Client: A tyrosine sits among leucines and charged side chains on a helical face of my target, an ATP-binding protein from Rhodococcus. I have a 79-residue minibinder designed for that face.

Target: MLTDSNGTASFASGGIFFRGVRADPAYISDLRRAVRQWLEQLDVDDDRKHDVVLASYEALANAVEHAYDPGDASASLDFEATYLPLDHVLEVRVADHGCWHDADGSPSSRGHGLALIRGLATDVVITPSPQGTHVTIHWSL

Starting binder: SEERLRFILSFIVDNIDSISEEQAYLYISLLVSRIEAAGDVRAFPDFDPDKLRELVEDFRKNEDLEKAIEIIREILREQ

Folding the sequences together gives this model.
């Protein structure tokens, strides 16, 4: 399945990804539907599918809110969801190219989002780098 | 699972004063979808089935956040 925005979208048997997608709240809602459709093709428990959709949305929403100033035309996100059948793992990665303000601002407006993700997933790793922040979410299936 | 349902219900109530209406709508929509996917609310035996049914039916009909939150609080109060 392919979705169109200001970025590149691709769908493969083992995953779905969107690269260089405009960091726009309205588009993130469209991504949620695409992720759910991809998950429906997998032999994965329905409860787990719901967890993945909610956690993915939350990770995307946090990136939009924290990585960029409002109205930044250069703001873009990378999203990838991968099913790793040999490891029995489902992985979601959300990457931004901005600068997250997670120390001071997150708890007052969006800090609850990370707590939600941690409650829904097996593991969550946040990795800041000079090129932006990566959020990696894992589920053991 | 019932444990995951309890977590999401509690998360919504515990954070209601700090999340936006758009976030609340999304969380409640996904919660309702999860209950519907179970097919039968009696799959959640620790929760009052009439209240779970009321939450789903009212939200699908009215999309009233304030009422949905009230029903969620009632569901948790009965725990």
């Amino acid at each position: 399945m392919l979705t169109d925005s200001n970025g590149t979208a691709s769908f493969a048997s083992g995953g779905i990804f969107f690269r260089g997608v405009r960091a726009d709240p309205a588009y993130i809602s469209d991504l949620r539907r695409a992720v759910r459709q991809w998950l429906e093709q997998l032999d994965v428990d329905d409860d787990r599918k719901h967890d993945v959709v909610l956690a993915s949305y939350e990770a995307l929403a946090n990136a939009v809110e924290h990585a960029y100033d409002p109205g930044d035309a250069s703001a873009s996100l990378d999203f990838e969801a991968t099913y790793l059948p040999l490891d029995h793992v489902l992985e979601v990665r959300v990457a931004d190219h901005g600068c997250w303000h997670d120390a001071d601002g997150s708890p007052s407006s969006r800090g609850h989002g990370l707590a939600l993700i941690r409650g829904l997933a097996t593991d969550v790793v946040i990795t800041p780098s000079p090129q932006g922040t990566h959020v990696t979410i894992h589920w053991s299936l | 699972s019932e444990e995951r349902l309890r977590f999401i219900l509690s998360f919504i109530v515990d954070n209601i004063d700090s999340i936006s209406e758009e976030q609340a709508y999304l969380y409640i929509s996904l919660l309702v979808s999860r209950i519907e996917a179970a097919g039968d609310v009696r799959a959640f035996p620790d929760f009052d089935p009439d209240k779970l049914r009321e939450l789903v039916e009212d939200f699908r009909k009215n999309e009233d956040l304030e009422k949905a939150i009230e029903i969620i609080r009632e569901i948790l109060r009965e725990q």

How does it sit?

Consultant: Its first helix lies against the target's H112, L116, G119 and L120, and its second against H50, L54, Y57 and E58. The binder's R4 and R34 both pair with the target's D51. None of these binders has been made or assayed, so every structure and outcome is a prediction.

Client: The first round swaps I to V at position 8.

Consultant: It ranks about the same, and I8 stays. That first-helix isoleucine rests against the target's L120. Valine is a carbon shorter, but the model cannot place this variant reliably, so the tie says little about that contact.

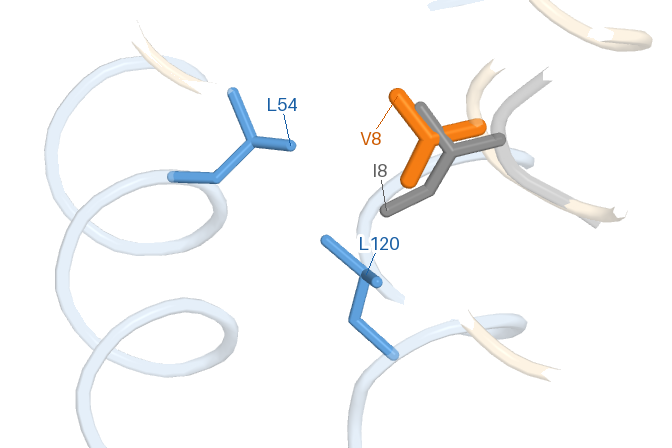
I to V at position 8 near the target's L54 and L120, with the old side chain gray, the new one orange and target residues blue. Throughout, dashed lines are the polar contacts of just the one model drawn; some don't hold up in repeat predictions, and the text doesn't count them.

Client: What about S to E at position 29?

Consultant: The modelled interface improves. The serine, on the second helix, has no consistent partner, while glutamate forms salt bridges with the target's R32 and R36. Its reach and negative charge probably suit those arginines. E29 joins the best design so far.

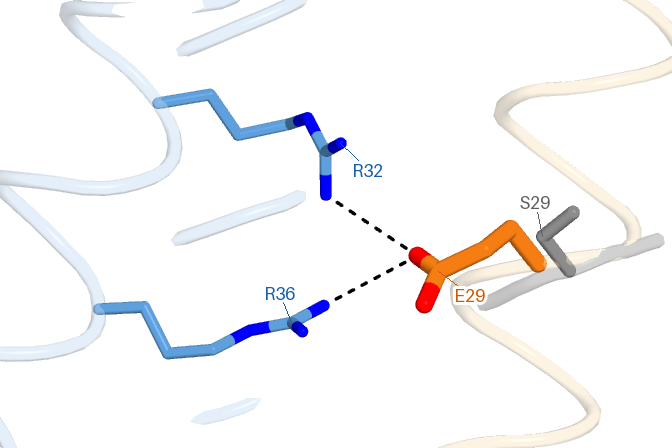
S to E at position 29, with the target's R32 and R36.

Client: And S to T at position 33?

Consultant: The ranking hardly moves, so serine remains. One helical turn beyond E29, both small, neutral side chains only graze the target's R36 and H50.

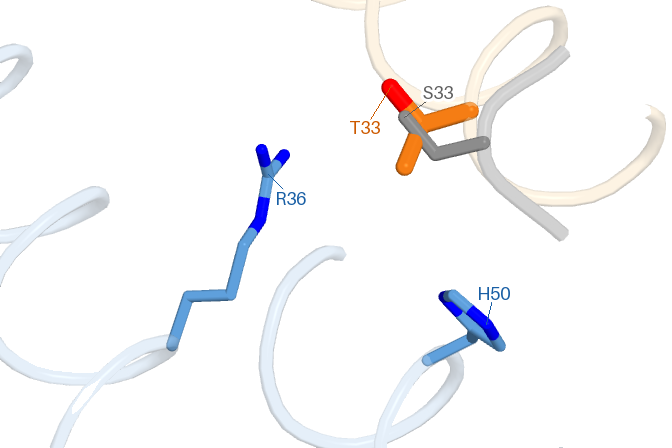
S to T at position 33, beside the target's R36 and H50.

Client: Next is R to W at position 34.

Consultant: Predicted binding is far weaker, and R34 stays. This second-helix arginine forms salt bridges with the target's D47 and D51, hydrogen-bonds to the D47 backbone and leans on H50. Tryptophan yields no dependable pose; a bulky, neutral ring presumably cannot serve that acidic patch.

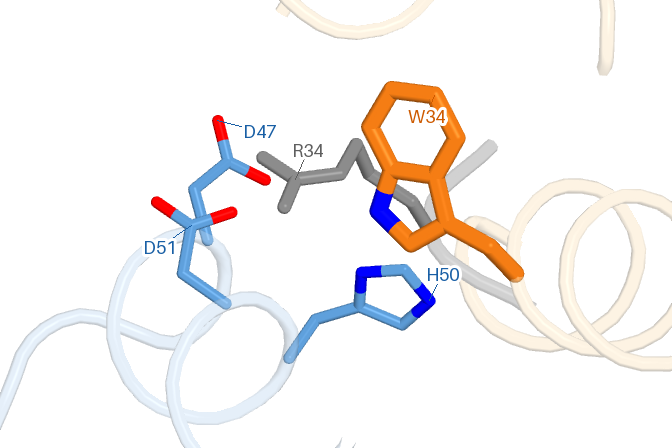
R to W at position 34, with the target's D47, H50 and D51.

Client: How does F to S at position 11 fare?

Consultant: It ranks far worse and is dropped. The phenylalanine, on the first helix, lies against the target's H112 and L116. With serine the placement becomes uncertain, perhaps because so little side chain remains to cover them.

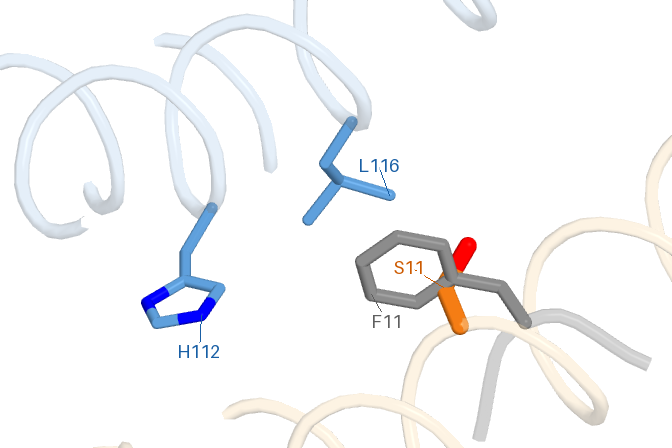
F to S at position 11, near the target's H112 and L116.

Client: And F to V at position 11?

Consultant: That underperforms heavily in silico, so F11 remains. Again no trustworthy pose emerges. Being hydrophobic seems insufficient: valine lacks the reach and flat face that phenylalanine offers the target's H112 and L116.

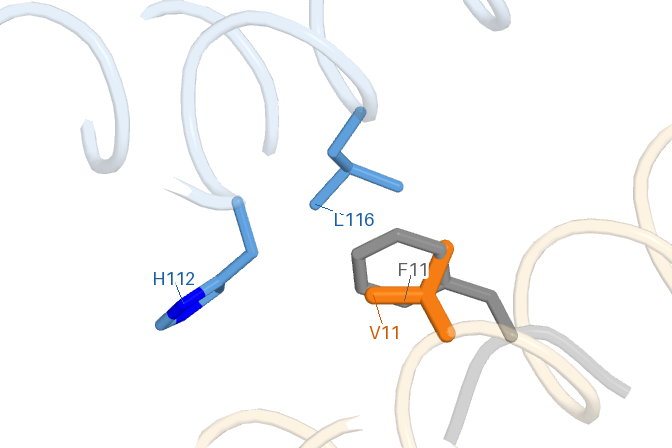
F to V at position 11, near the target's H112 and L116.

Client: What happens with S to D at position 33?

Consultant: The design is far more likely to bind, by the model. Where serine only brushes the target, aspartate makes a salt bridge with its R36. Since neutral threonine made no real difference, charge is the likely reason. D33 joins E29 in the best design so far.

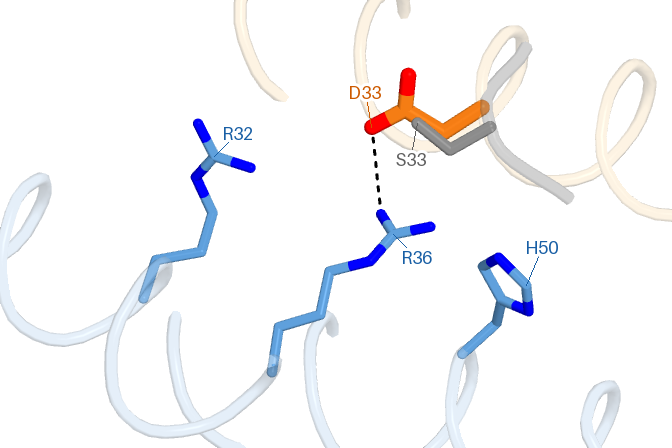
S to D at position 33, with the target's R32, R36 and H50.

Client: Now F to H at position 11.

Consultant: Predicted binding is essentially unchanged, and F11 is kept. Histidine holds the contact with the target's L116, though not with H112. Set beside serine and valine, this suggests that a flat ring matters here, even a polar one.

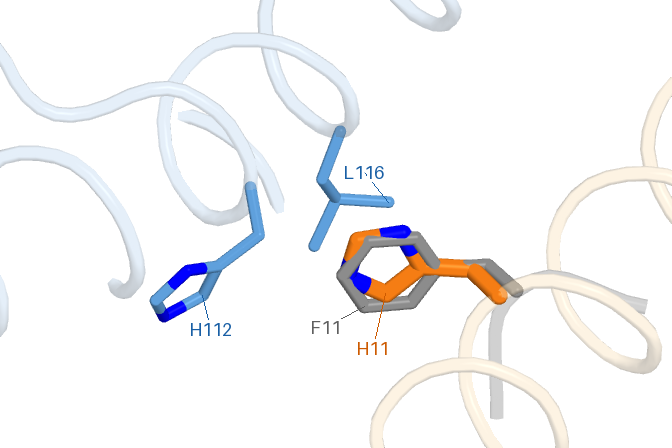
F to H at position 11, near the target's H112 and L116.

Client: What does R to Y at position 4 do?

Consultant: The modelled interface deteriorates sharply, so R4 stays. Early in the first helix, the arginine lies along the target's D51 and L120 and forms a salt bridge with D51. Tyrosine gives no reliable pose, and because it alters both shape and charge, this round cannot separate them.

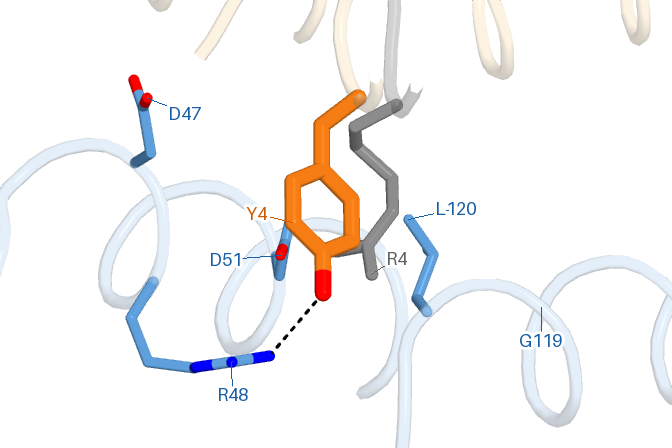
R to Y at position 4, with the target's D47, R48, D51, G119 and L120.

Client: And R to L at position 4?

Consultant: It also ranks far worse and is discarded. The model cannot settle on a placement. Leucine could in principle suit the target's L120, but may be too short and branched to span D51 and L120 as arginine does.

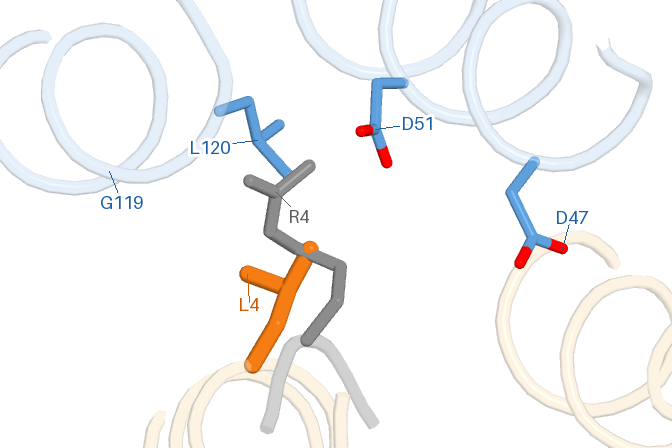
R to L at position 4, with the target's D47, D51, G119 and L120.

Client: The next round swaps Q to Y at position 23.

Consultant: Predicted binding is weaker, and Q23 stays. The glutamine, early in the second helix, skims the target's Y57, E65 and R110. Tyrosine settles against P25, Y57, A61 and E65, but the binder's D33 loses its salt bridge to R36. The ring may shift the helix, gaining local contact at the expense of a useful charge pair.

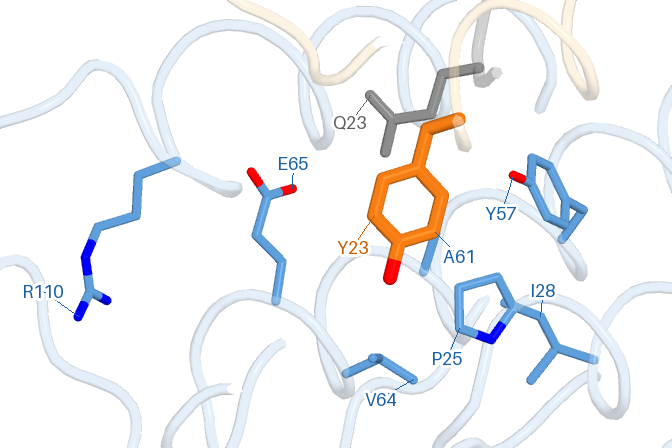
Q to Y at position 23, among the target's P25, I28, Y57, A61, V64, E65 and R110.

Client: How about L to V at position 26?

Consultant: It outperforms the best design so far by a wide margin in silico and takes its place. Leucine touches the target's Y57; valine touches both Y57 and R32. The binder's E22 also gains a hydrogen bond to the target's S29, while the binder's R34 loses its bond to the D47 backbone. The smaller side chain may let the second helix seat more snugly.

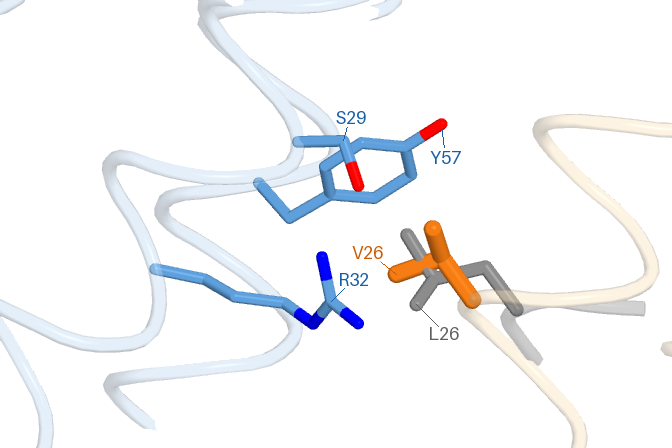
L to V at position 26, with the target's S29, R32 and Y57.

Client: And S to Y at position 18?

Consultant: There is no real change in rank, so S18 remains. From the loop after the first helix, serine just reaches the target's H112, and tyrosine rests against it. The binder's F11 and N15 already meet that histidine, so further cover may add little.

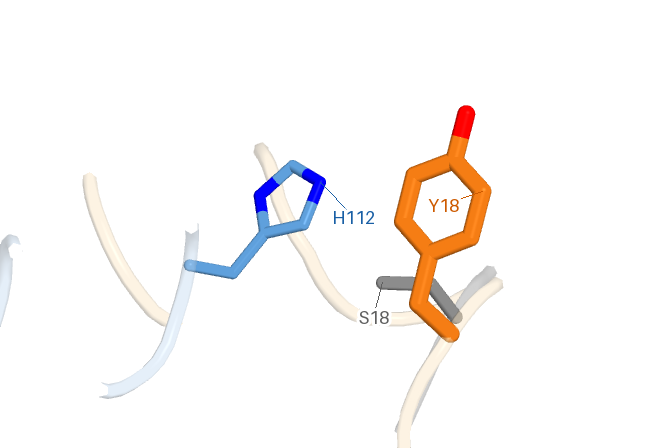
S to Y at position 18, beside the target's H112.

Client: What about R to F at position 4?

Consultant: The binder becomes much less likely to bind, by the model, and R4 stays. Phenylalanine keeps the target's L120 but loses D51 entirely. The binder's F7 and I8 also come away from L120, and its L30 from the target's R32. A rigid ring here seems to disturb the seating of both helices.

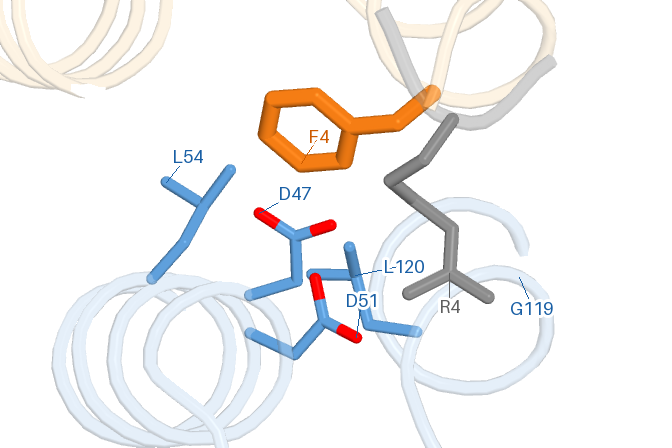
R to F at position 4, with the target's D47, D51, L54, G119 and L120.

Client: Then A to S at position 37?

Consultant: It ranks level, and A37 is retained. Alanine, late in the second helix, scarcely meets the target's H50, whereas serine hydrogen-bonds to it. The binder's I19 also gains contact with H112, and its R34 recovers the bond to the D47 backbone. These additions do not explain the flat result.

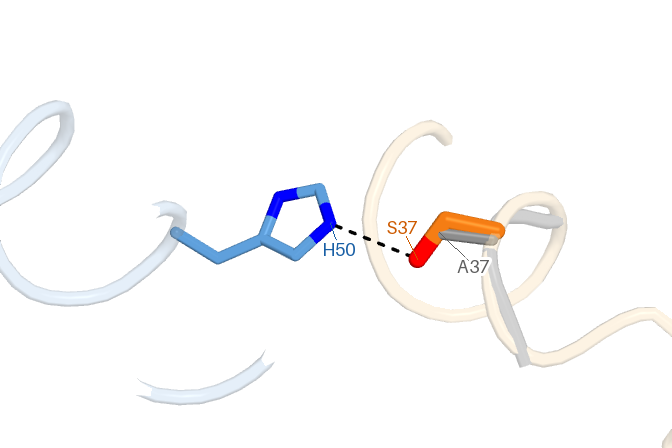
A to S at position 37, beside the target's H50.

Client: How does R to K at position 4 compare?

Consultant: Predicted binding holds steady, and R4 is kept. Lysine, likewise long and positive, preserves the contacts with the target's D51 and L120 and the salt bridge, although the binder's F7 slips off L120.

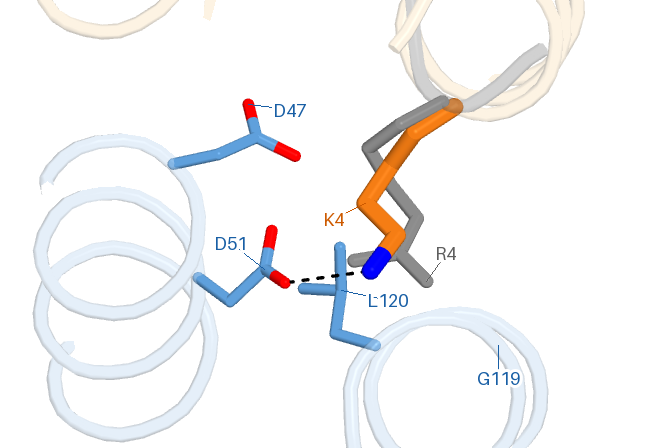
R to K at position 4, with the target's D47, D51, G119 and L120.

Client: And R to M at position 4?

Consultant: It performs about equally in silico, so R4 stays. Methionine still lies along the target's D51 and L120, with no salt bridge, and the binder's F7 again leaves L120. Charge therefore looks dispensable. Arginine, lysine and methionine share a long, flexible, unbranched stem that leucine, phenylalanine and tyrosine lack.

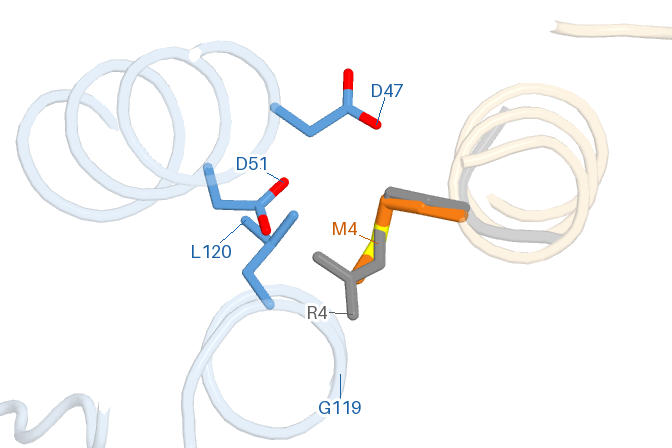
R to M at position 4, with the target's D47, D51, G119 and L120.

Client: Which design comes out best overall?

Consultant: The one carrying L to V at position 26, S to E at position 29 and S to D at position 33. It ranks far better than the start, and its interface is predicted with confidence.

Final binder: SEERLRFILSFIVDNIDSISEEQAYVYIELLVDRIEAAGDVRAFPDFDPDKLRELVEDFRKNEDLEKAIEIIREILREQ

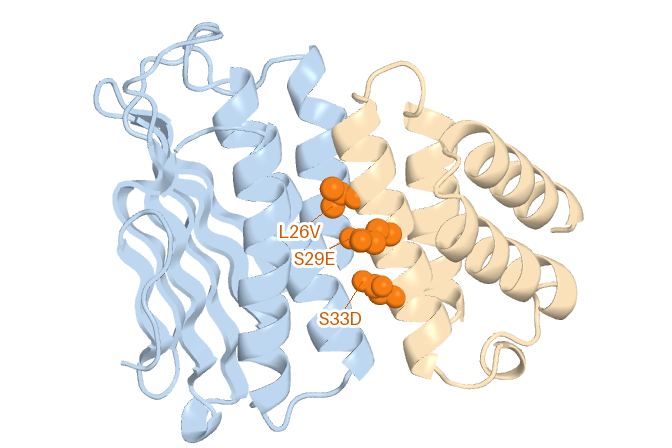
The whole final complex, with the target pale blue, the binder pale orange and the side chains that differ from the start as orange spheres.

Client: So what does this target want from a binder?

Consultant: The predictions favor complementary charges on the second helix: acids at positions 29 and 33, which end up paired with the target's R32 and R36 respectively, and arginine at 34 for its D47 and D51. Between those charged patches, they prefer compact valine to leucine at 26, against the target's R32 and Y57. The binder's F7, I8, Y27 and L30 cover the hydrophobic surface around the target's L54, L116 and L120, with Y27 also hydrogen-bonding to E58, though the swaps here do not establish what is best at those positions.

On the first helix, the model favors a long, flexible side chain at 4, across the target's D51 and L120, and an aromatic ring at 11, against L116. It disfavors rings or leucine at 4, small residues at 11, tyrosine at 23 and tryptophan at 34. Extra contacts from 18 and 37 bring no predicted gain.